The target is a phosphoesterase, possibly one domain of a larger protein, and the binder is a 72-residue minibinder.

Target sequence: MKNAKKGLPHDDPGNRCQRPDRPIGVISDTHGLLRPEALTLLEGCELILHLGDVGSRDQDAAILERLGELAPMVAVRGNIDTAPWADSLPMTHDFTINGWRLHLVHILAEFDPATPCDAVLHGHSHKPRNEWQDGKLLFNPGAAGKRRFRLPITLGKLWADERGLRGAILHLPL

Starting binder, the first reference: MTRSEKIEWIADGIEMIHDDPSILGAEGGPLTSYERAEIFRAAVRFLRENPGASDDEIDDAVLAAAREVRAQ

Modelled complex:
């Protein structure tokens, strides 16, 4: 049965997706900067995931609010998310879309490899990653905010449907 | 960035190197506690001496400090 996510328990925002053929937007490491080019690339996504390091200032909560205007969203806490508004961000998050189990964690080293999942979505390194290892997709969208160590400015899209679990890395058109 | 934001920038950069030492361009494992402290001190000294440093200049200083610490 394809696209049978309607009617699943609503304790997980990811299980609320109604159109599994639309991509999941994956953004990370904004560090207080939400670029307009990122918003353009994320238009039309069914769900948006922020993999942490949203920003350290009180006003940086607005980044999650703005992303939430585009689509339902989930965020996990990164190491710089230290302002009081970030206290509600979980360190990890698990959910299932069309039978694909996704695990979100900001720092890959904190991932427990015994965790049952099909994909580990992570950030922190600012290095885009889209590769299968030991039967799991390791996916880092890269950093969408300010440039670190001359690394590219990117975000990701993820499709989870009957054709499989597939990711793409998109460079922001700066 | 404010000064406190630049300090956080430095700390996060050191964590990035600790978790992915290939940023240094040479073989080596995660940073030791001693190495992390020495890199932090050097980067903060750079910031004190260069208060107008750009984000990229701060990152260059962190990398230089890390390479120097590992070269002893």
């Amino acid at each position: 049965m394809k696209n049978a996510k309607k009617g699943l328990p609503h304790d997980d925002p990811g299980n609320r997706c109604q159109r599994p053929d639309r991509p999941i937007g994956v953004i990370s490491d904004t560090h207080g900067l939400l670029r307009p080019e990122a918003l353009t690339l994320l238009e039309g996504c069914e769900l948006i995931l922020h993999l942490g390091d949203v920003g350290s200032r009180d006003q940086d909560a607005a980044i999650l609010e703005r992303l939430g205007e585009l689509a339902p969203m989930v965020a996990v806490r990164g190491n710089i998310d230290t302002a009081p508004w970030a206290d509600s961000l979980p360190m990890t998050h698990d959910f299932t879309i069309n039978g694909w189990r996704l695990h979100l964690v900001h720092i890959l080293a904190e991932f427990d490899p015994a965790t049952p999942c099909d994909a580990v979505l992570h950030g922190h390194s600012h290095k885009p990653r889209n590769e299968w290892q030991d039967g799991k997709l390791l996916f880092n969208p890269g950093a969408a905010g300010k440039r670190r160590f001359r690394l590219p400015i990117t975000l990701g899209k993820l499709w989870a449907d009957e054709r499989g679990l597939r990711g793409a890395i998109l460079h922001l058109p700066l | 960035m404010t000064r406190s934001e630049k300090i956080e920038w430095i700390a996060d950069g050191i964590e990035m190197i600790h978790d992915d030492p290939s940023i240094l361009g040479a073989e080596g494992g995660p940073l030791t506690s001693y190495e992390r402290a020495e890199i932090f001190r050097a980067a903060v000294r750079f910031l004190r001496e260069n208060p107008g440093a750009s984000d990229d200049e701060i990152d260059d200083a962190v990398l230089a400090a890390a390479r120097e610490v590992r070269a002893q």

Every structure and every change in binding described here is computed, not measured, so read each effect as a prediction.

## Ile17Phe + Asp59Arg

This variant is predicted to bind far worse than the reference, which stays in place. In the reference, Ile17 on helix 1 rests against target Phe149. Asp59 on helix 3 forms a salt bridge with target Arg148, hydrogen-bonds to the backbone of Phe149 and touches both residues. The variant has no reliably modelled position on the target, so its new contacts cannot be read. One likely problem is charge: Arg59 would bring a positive side chain to a strongly positive stretch of the target.

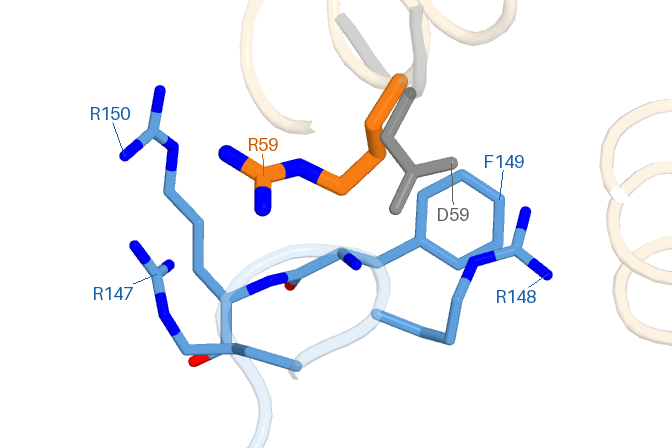
Close-up of Asp59Arg near target Arg147, Arg148, Phe149 and Arg150, with the variant laid onto the reference's pose; the old side chain is gray, the new one orange and the target blue. Each close-up shows one of several predicted models, with close polar atoms joined by dashes; the text goes by what most predictions agree on, which may be fewer bonds.

## Gly13Thr + Asp59Glu

This pair is also predicted to bind far more weakly, and the reference is kept. Glu59 retains the salt bridge with Arg148 and the hydrogen bond to the backbone of Phe149. On helix 1, Gly13 only grazes Arg148 and Phe149, while Thr13 hydrogen-bonds to the first and presses against the second. Elsewhere, binder Trp9 loses its backbone hydrogen bond to Arg148 and its contact with Lys146, and Asp19 loses its packing against His124. The added bulk at position 13 may disturb how helix 1 sits, but the contacts do not settle which substitution is responsible.

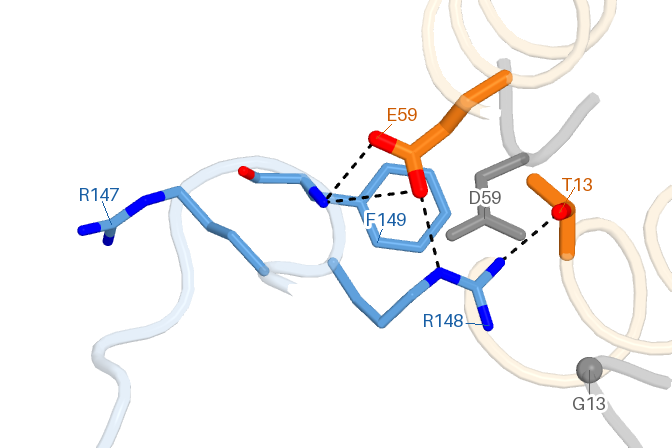
Close-up of Asp59Glu and Gly13Thr near target Arg147, Arg148 and Phe149.

## Trp9Phe + Asp55Glu

Here the predicted binding is about the same, and the reference stays. Trp9, on helix 1, lies against Lys146 and Arg148, and its backbone hydrogen-bonds to Arg148. Phe9 keeps everything except the contact with Lys146. On helix 3, Asp55 merely brushes Lys146, whereas Glu55 forms a salt bridge with it. The new charge pairing may offset the smaller aromatic surface.

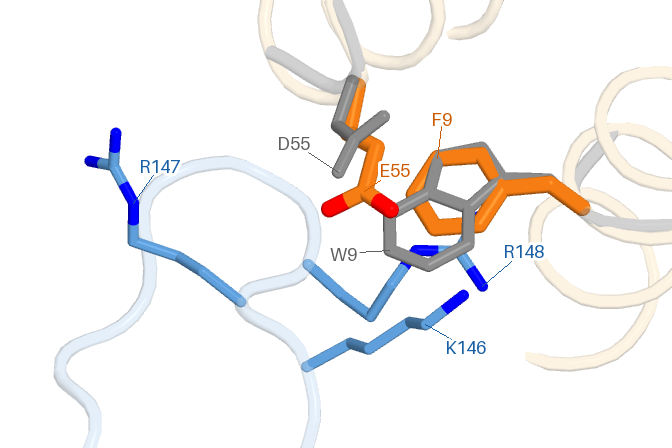
Close-up of Trp9Phe and Asp55Glu near target Lys146, Arg147 and Arg148, with the reference binder laid onto the new pose.

## Trp9Arg + Ala43Gly

Little changes in the prediction for this variant either, and it is not carried forward. Arg9 keeps the backbone hydrogen bond to Arg148 and still lies against that residue, loses Lys146, and gains a side-chain hydrogen bond to the backbone of Arg147. It also places positive charge beside Arg148, a cost that the new hydrogen bond may balance. Residue 43, on helix 2, has no steady target contact before or after.

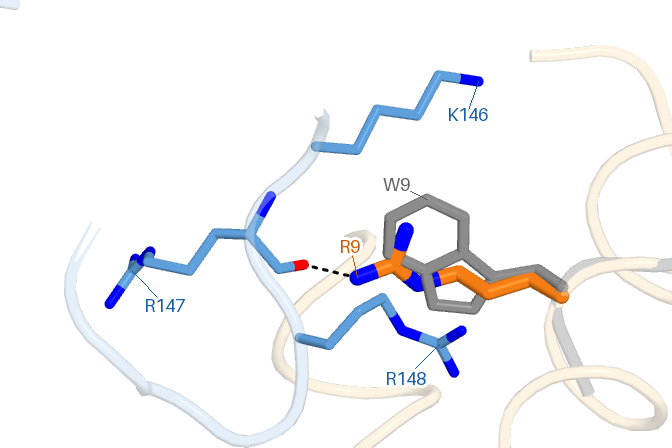
Close-up of Trp9Arg near target Lys146, Arg147 and Arg148, with the reference binder laid onto the new pose.

## Asp19His + Asp60Val

This variant is predicted to bind better, and it becomes the new reference. Asp19, near the end of helix 1, hydrogen-bonds to target His124 and packs against it. His19 does both and also reaches Ile107, perhaps because its ring offers more surface. On helix 3, Val60 gives up Asp60's salt bridge with Arg150, and neighboring Asp56 loses its own with Arg147. The gain at position 19 may outweigh those losses, though the two substitutions are not separated.

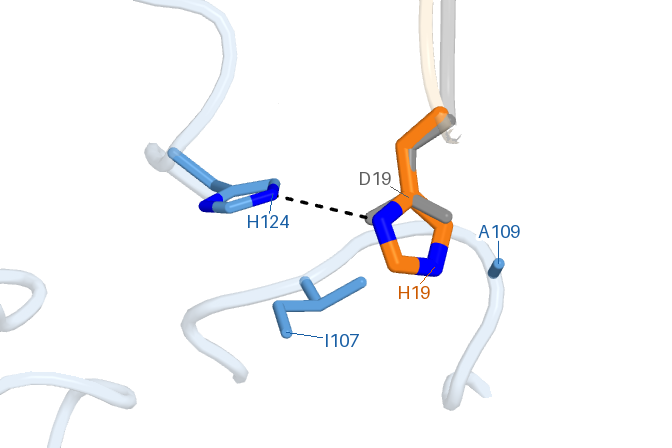
Close-up of Asp19His near target Ile107, Ala109 and His124.

## His19Gln + Leu63Met

The prediction is far worse, so His19 and Leu63 remain. Gln19 still touches His124 but loses both the hydrogen bond to it and the contact with Ile107. On helix 3, Met63 rests against Phe149 just as Leu63 does. The visible losses are therefore at position 19, where glutamine is polar but lacks histidine's aromatic ring. They may not account for the full size of the drop.

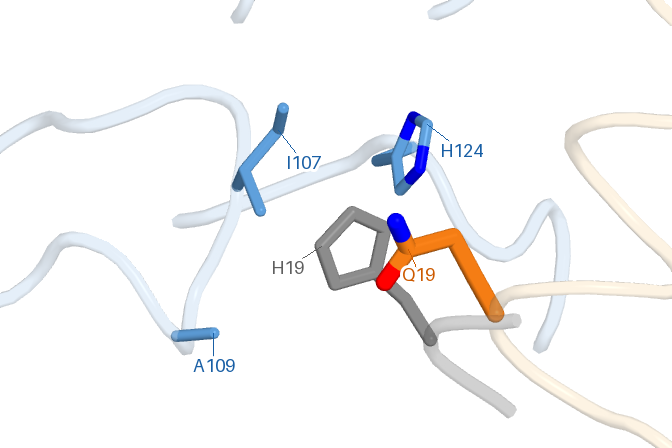
Close-up of His19Gln near target Ile107, Ala109 and His124.

## Glu15Ile + Ser22Asp

Predicted binding is essentially unchanged, and the reference holds. Glu15 on helix 1 hydrogen-bonds to target Asn79; Ile15 loses that bond but packs against His124. Ser22, in the loop after helix 1, hydrogen-bonds to Lys127, while Asp22 makes only a glancing contact with it, despite the opposite charge. A nonpolar contact gained may roughly pay for the polar ones lost.

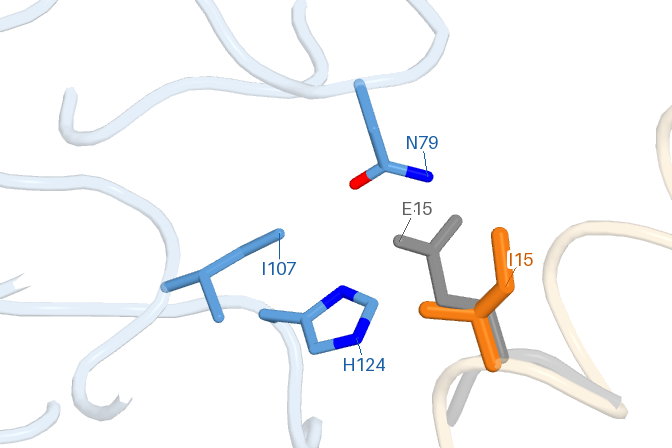
Close-up of Glu15Ile near target Asn79, Ile107 and His124.

## Asp20Glu + Asp59Thr

This variant is predicted to bind far more weakly and is dropped. In the loop after helix 1, Glu20 keeps Asp20's salt bridge with Lys127 and adds contact with Ser125. On helix 3, Thr59 still hydrogen-bonds to Arg148 and touches it and Phe149, but the salt bridge and the hydrogen bond to the backbone of Phe149 are gone. Trp9 gains contact with His31. Losing the negative charge beside Arg148 is a plausible cause, since threonine is neutral.

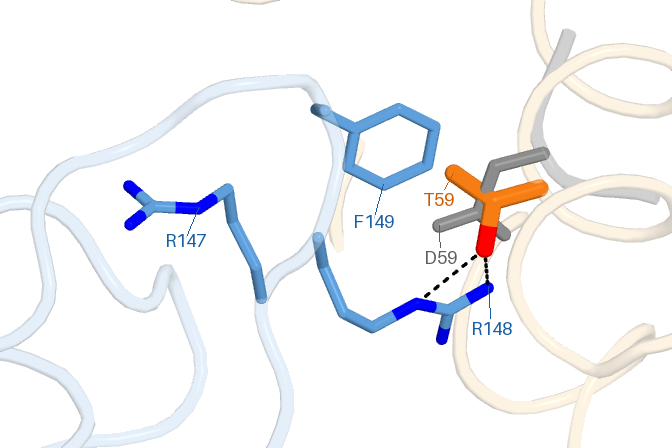
Close-up of Asp59Thr near target Arg147, Arg148 and Phe149.

## Glu5Trp + Val62Met

The two designs are predicted to bind about equally well, and the reference stays. Glu5, early in helix 1, only skims Arg57, whereas Trp5 lies against Ser56. Meanwhile, Glu8 loses its hydrogen bond to Ser56. On helix 3, Met62 keeps Val62's contact with Phe149, as might be expected of one nonpolar side chain replacing another.

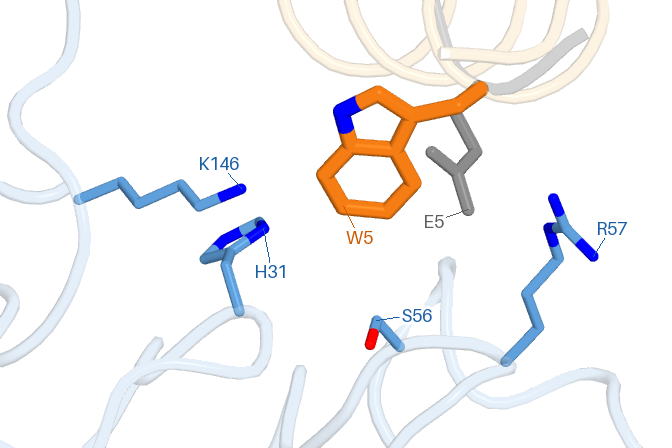
Close-up of Glu5Trp near target His31, Ser56, Arg57 and Lys146.

## Asp12Gln + Asp59Thr

Predicted binding is far worse, and both aspartates are retained. Asp12, on helix 1, forms a salt bridge with Arg148, hydrogen-bonds to Asn79 and touches Ile80, although it sits near the like-charged Asp53. The variant has no dependable modelled pose, so its contacts are unknown. Both substitutions remove a negative charge that pairs with Arg148, which may be why the complex is no longer modelled with confidence.

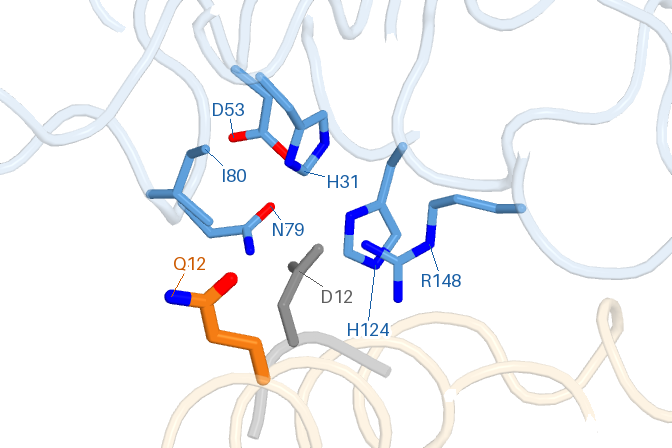
Close-up of Asp12Gln near target His31, Asp53, Asn79, Ile80, His124 and Arg148.

## Glu15Asp + Val60Asp

This variant is predicted to bind more tightly, and it becomes the reference. Asp15 gives up Glu15's hydrogen bond to Asn79 and turns to His124, which it packs against and hydrogen-bonds through both side chain and backbone. Asp60 restores the salt bridge with Arg150 that Val60 lacks. Both changes add polar contacts, so either or both may contribute.

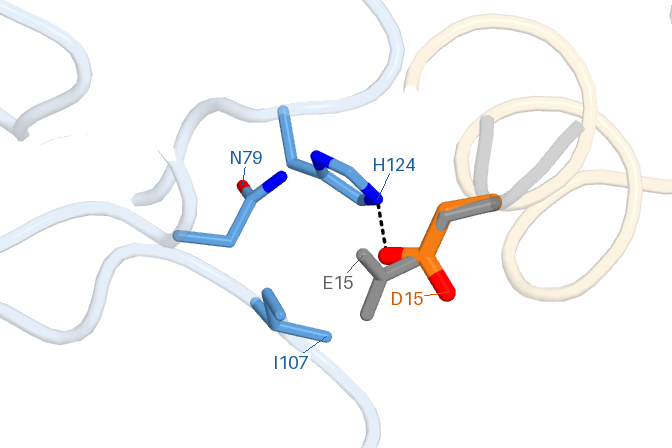
Close-up of Glu15Asp near target Asn79, Ile107 and His124.

## Asp15Thr + Asp20Gln

The prediction is worse, and the reference is unchanged. Thr15 keeps the backbone hydrogen bond to His124 and still packs against it, but loses the side-chain hydrogen bond. In the loop, Gln20 keeps Asp20's contact with Ser125 and adds one with Lys127. The lost hydrogen bond at position 15 may matter, as may the removal of two negative charges near a positively charged lysine.

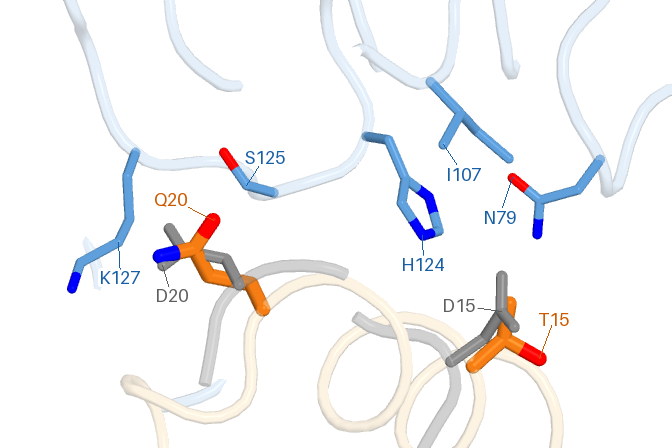
Close-up of Asp15Thr and Asp20Gln near target Asn79, Ile107, His124, Ser125 and Lys127.

## Gly13Ala + Asp15Phe

This pair is predicted to bind about as well as the reference, which is kept. Ala13 settles against Phe149, which Gly13 only grazes. Phe15 loses both hydrogen bonds to His124 but packs against Asn79, Ile107 and His124. On helix 3, Asp56 gains contact with Arg150 while Val62 loses Phe149. Broader aromatic packing may compensate for the missing hydrogen bonds.

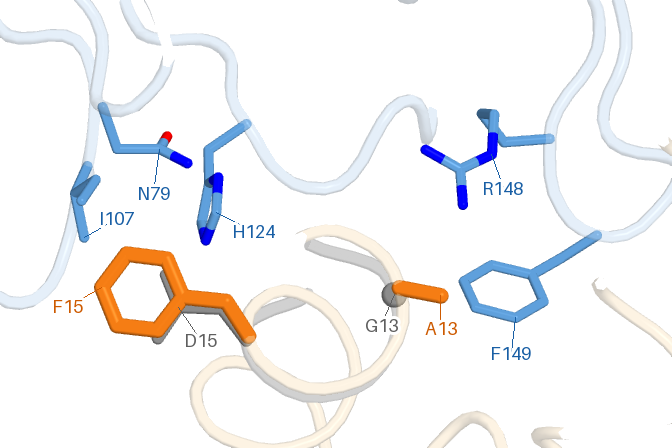
Close-up of Asp15Phe and Gly13Ala near target Asn79, Ile107, His124, Arg148 and Phe149.

## Gly13Ile + His19Met

Predicted binding falls far below the reference, so Gly13 and His19 stay. The model does not place this variant with confidence, leaving no contacts to compare. Isoleucine is much bulkier than glycine at a spot close to the target, and methionine cannot replace histidine's hydrogen bond to His124. Either could contribute.

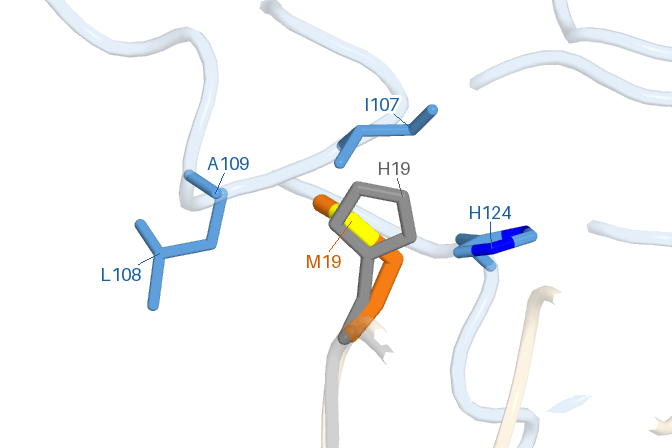
Close-up of His19Met near target Ile107, Leu108, Ala109 and His124, with the variant laid onto the reference's pose.

## Met16Ala + Ser22Lys

This variant is predicted to bind far worse and is set aside. Met16, on helix 1, packs against His124, His126, Arg148 and Phe149; Ala16 has only slight contact with His124 and Ser125. Lys22 loses Ser22's hydrogen bond to Lys127 and sets like charges near each other. Asp15 and His19 also lose contacts with His124, and His19 loses Ile107. Alanine's small size probably leaves a gap, but Lys22 may add to the damage.

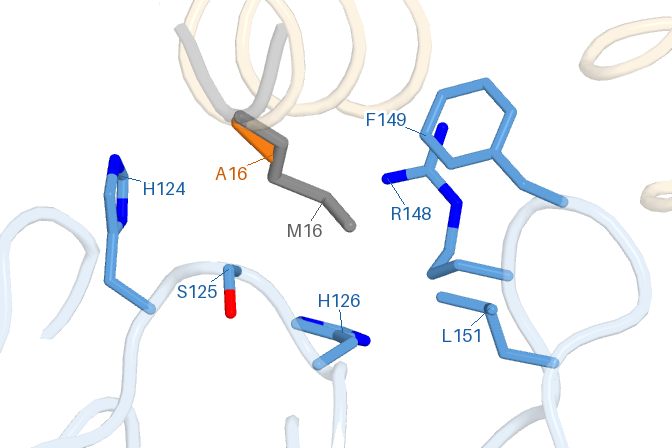
Close-up of Met16Ala near target His124, Ser125, His126, Arg148, Phe149 and Leu151.

## Glu8Ala + Asp12Glu

This variant is predicted to bind better and replaces the reference. On helix 1, Ala8 loses only Glu8's slight contact with Ser56. Glu12 keeps the hydrogen bond to Asn79 and adds one to His124, but gives up the salt bridge with Arg148 and the contact with Ile80, and remains near Asp53. Met16 gains Ser125, and Ser22 gains a backbone hydrogen bond to Lys127, while Asp15 loses its backbone bond to His124. The longer acidic side chain may help by reaching His124, but the mixed contacts leave the cause open.

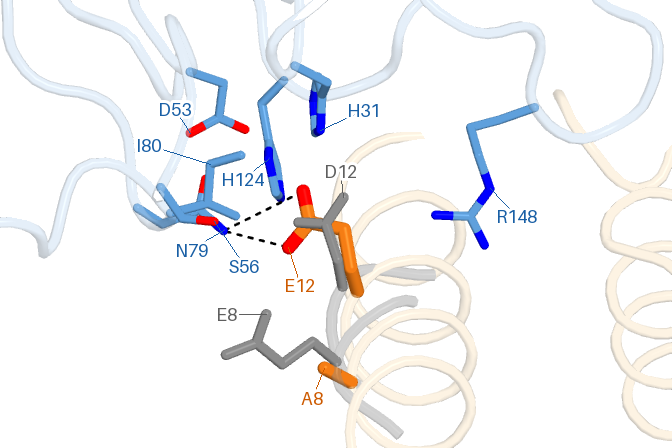
Close-up of Asp12Glu and Glu8Ala near target His31, Asp53, Ser56, Asn79, Ile80, His124 and Arg148.

## The design that results

The last variant is the overall best, and it is predicted to bind far better than the starting binder. It carries Glu8Ala, Asp12Glu, Glu15Asp and Asp19His.

Final binder: MTRSEKIAWIAEGIDMIHHDPSILGAEGGPLTSYERAEIFRAAVRFLRENPGASDDEIDDAVLAAAREVRAQ

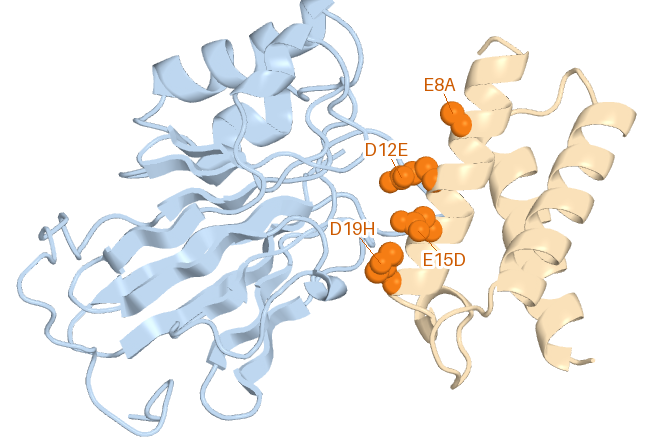
The whole final complex, with the target pale blue, the binder pale orange and the side chains that differ from the start shown as orange spheres.

## What this target wants from a binder

The predictions favor an acidic, partly nonpolar face made by helix 1, the loop after it and helix 3. Aspartate at position 59 is the steadiest theme: arginine, glutamate and threonine there all appear in much weaker variants, though always with a second substitution. It meets Arg148 and the backbone of Phe149.

Around His124, histidine is favored at position 19 over aspartate, glutamine or methionine. Position 15 is more tolerant: aspartate appears in the better designs, phenylalanine and isoleucine roughly hold their ground, and threonine appears in a weaker one. At position 12 an acidic residue seems best, with glutamate in the final design.

Phe149 calls for nonpolar neighbors: Ile17, Ile23, Val62 and Leu63, with methionine tolerated at 62. Met16 fills space that alanine leaves open. Position 13 seems to need a small residue, since alanine is tolerated while threonine and isoleucine accompany large losses. Position 9 is flexible, accepting tryptophan, phenylalanine or arginine.

Near Lys127, serine at position 22 is a sound choice and aspartate is tolerated, while lysine is best avoided. Asp60 can pair with Arg150, but its worth is uncertain, because one better variant loses it and another regains it. In general, the predictions advise against adding positive charge beside the target's lysines and arginines unless new contacts can pay for it. Because substitutions came in pairs, these remain leads to test one at a time.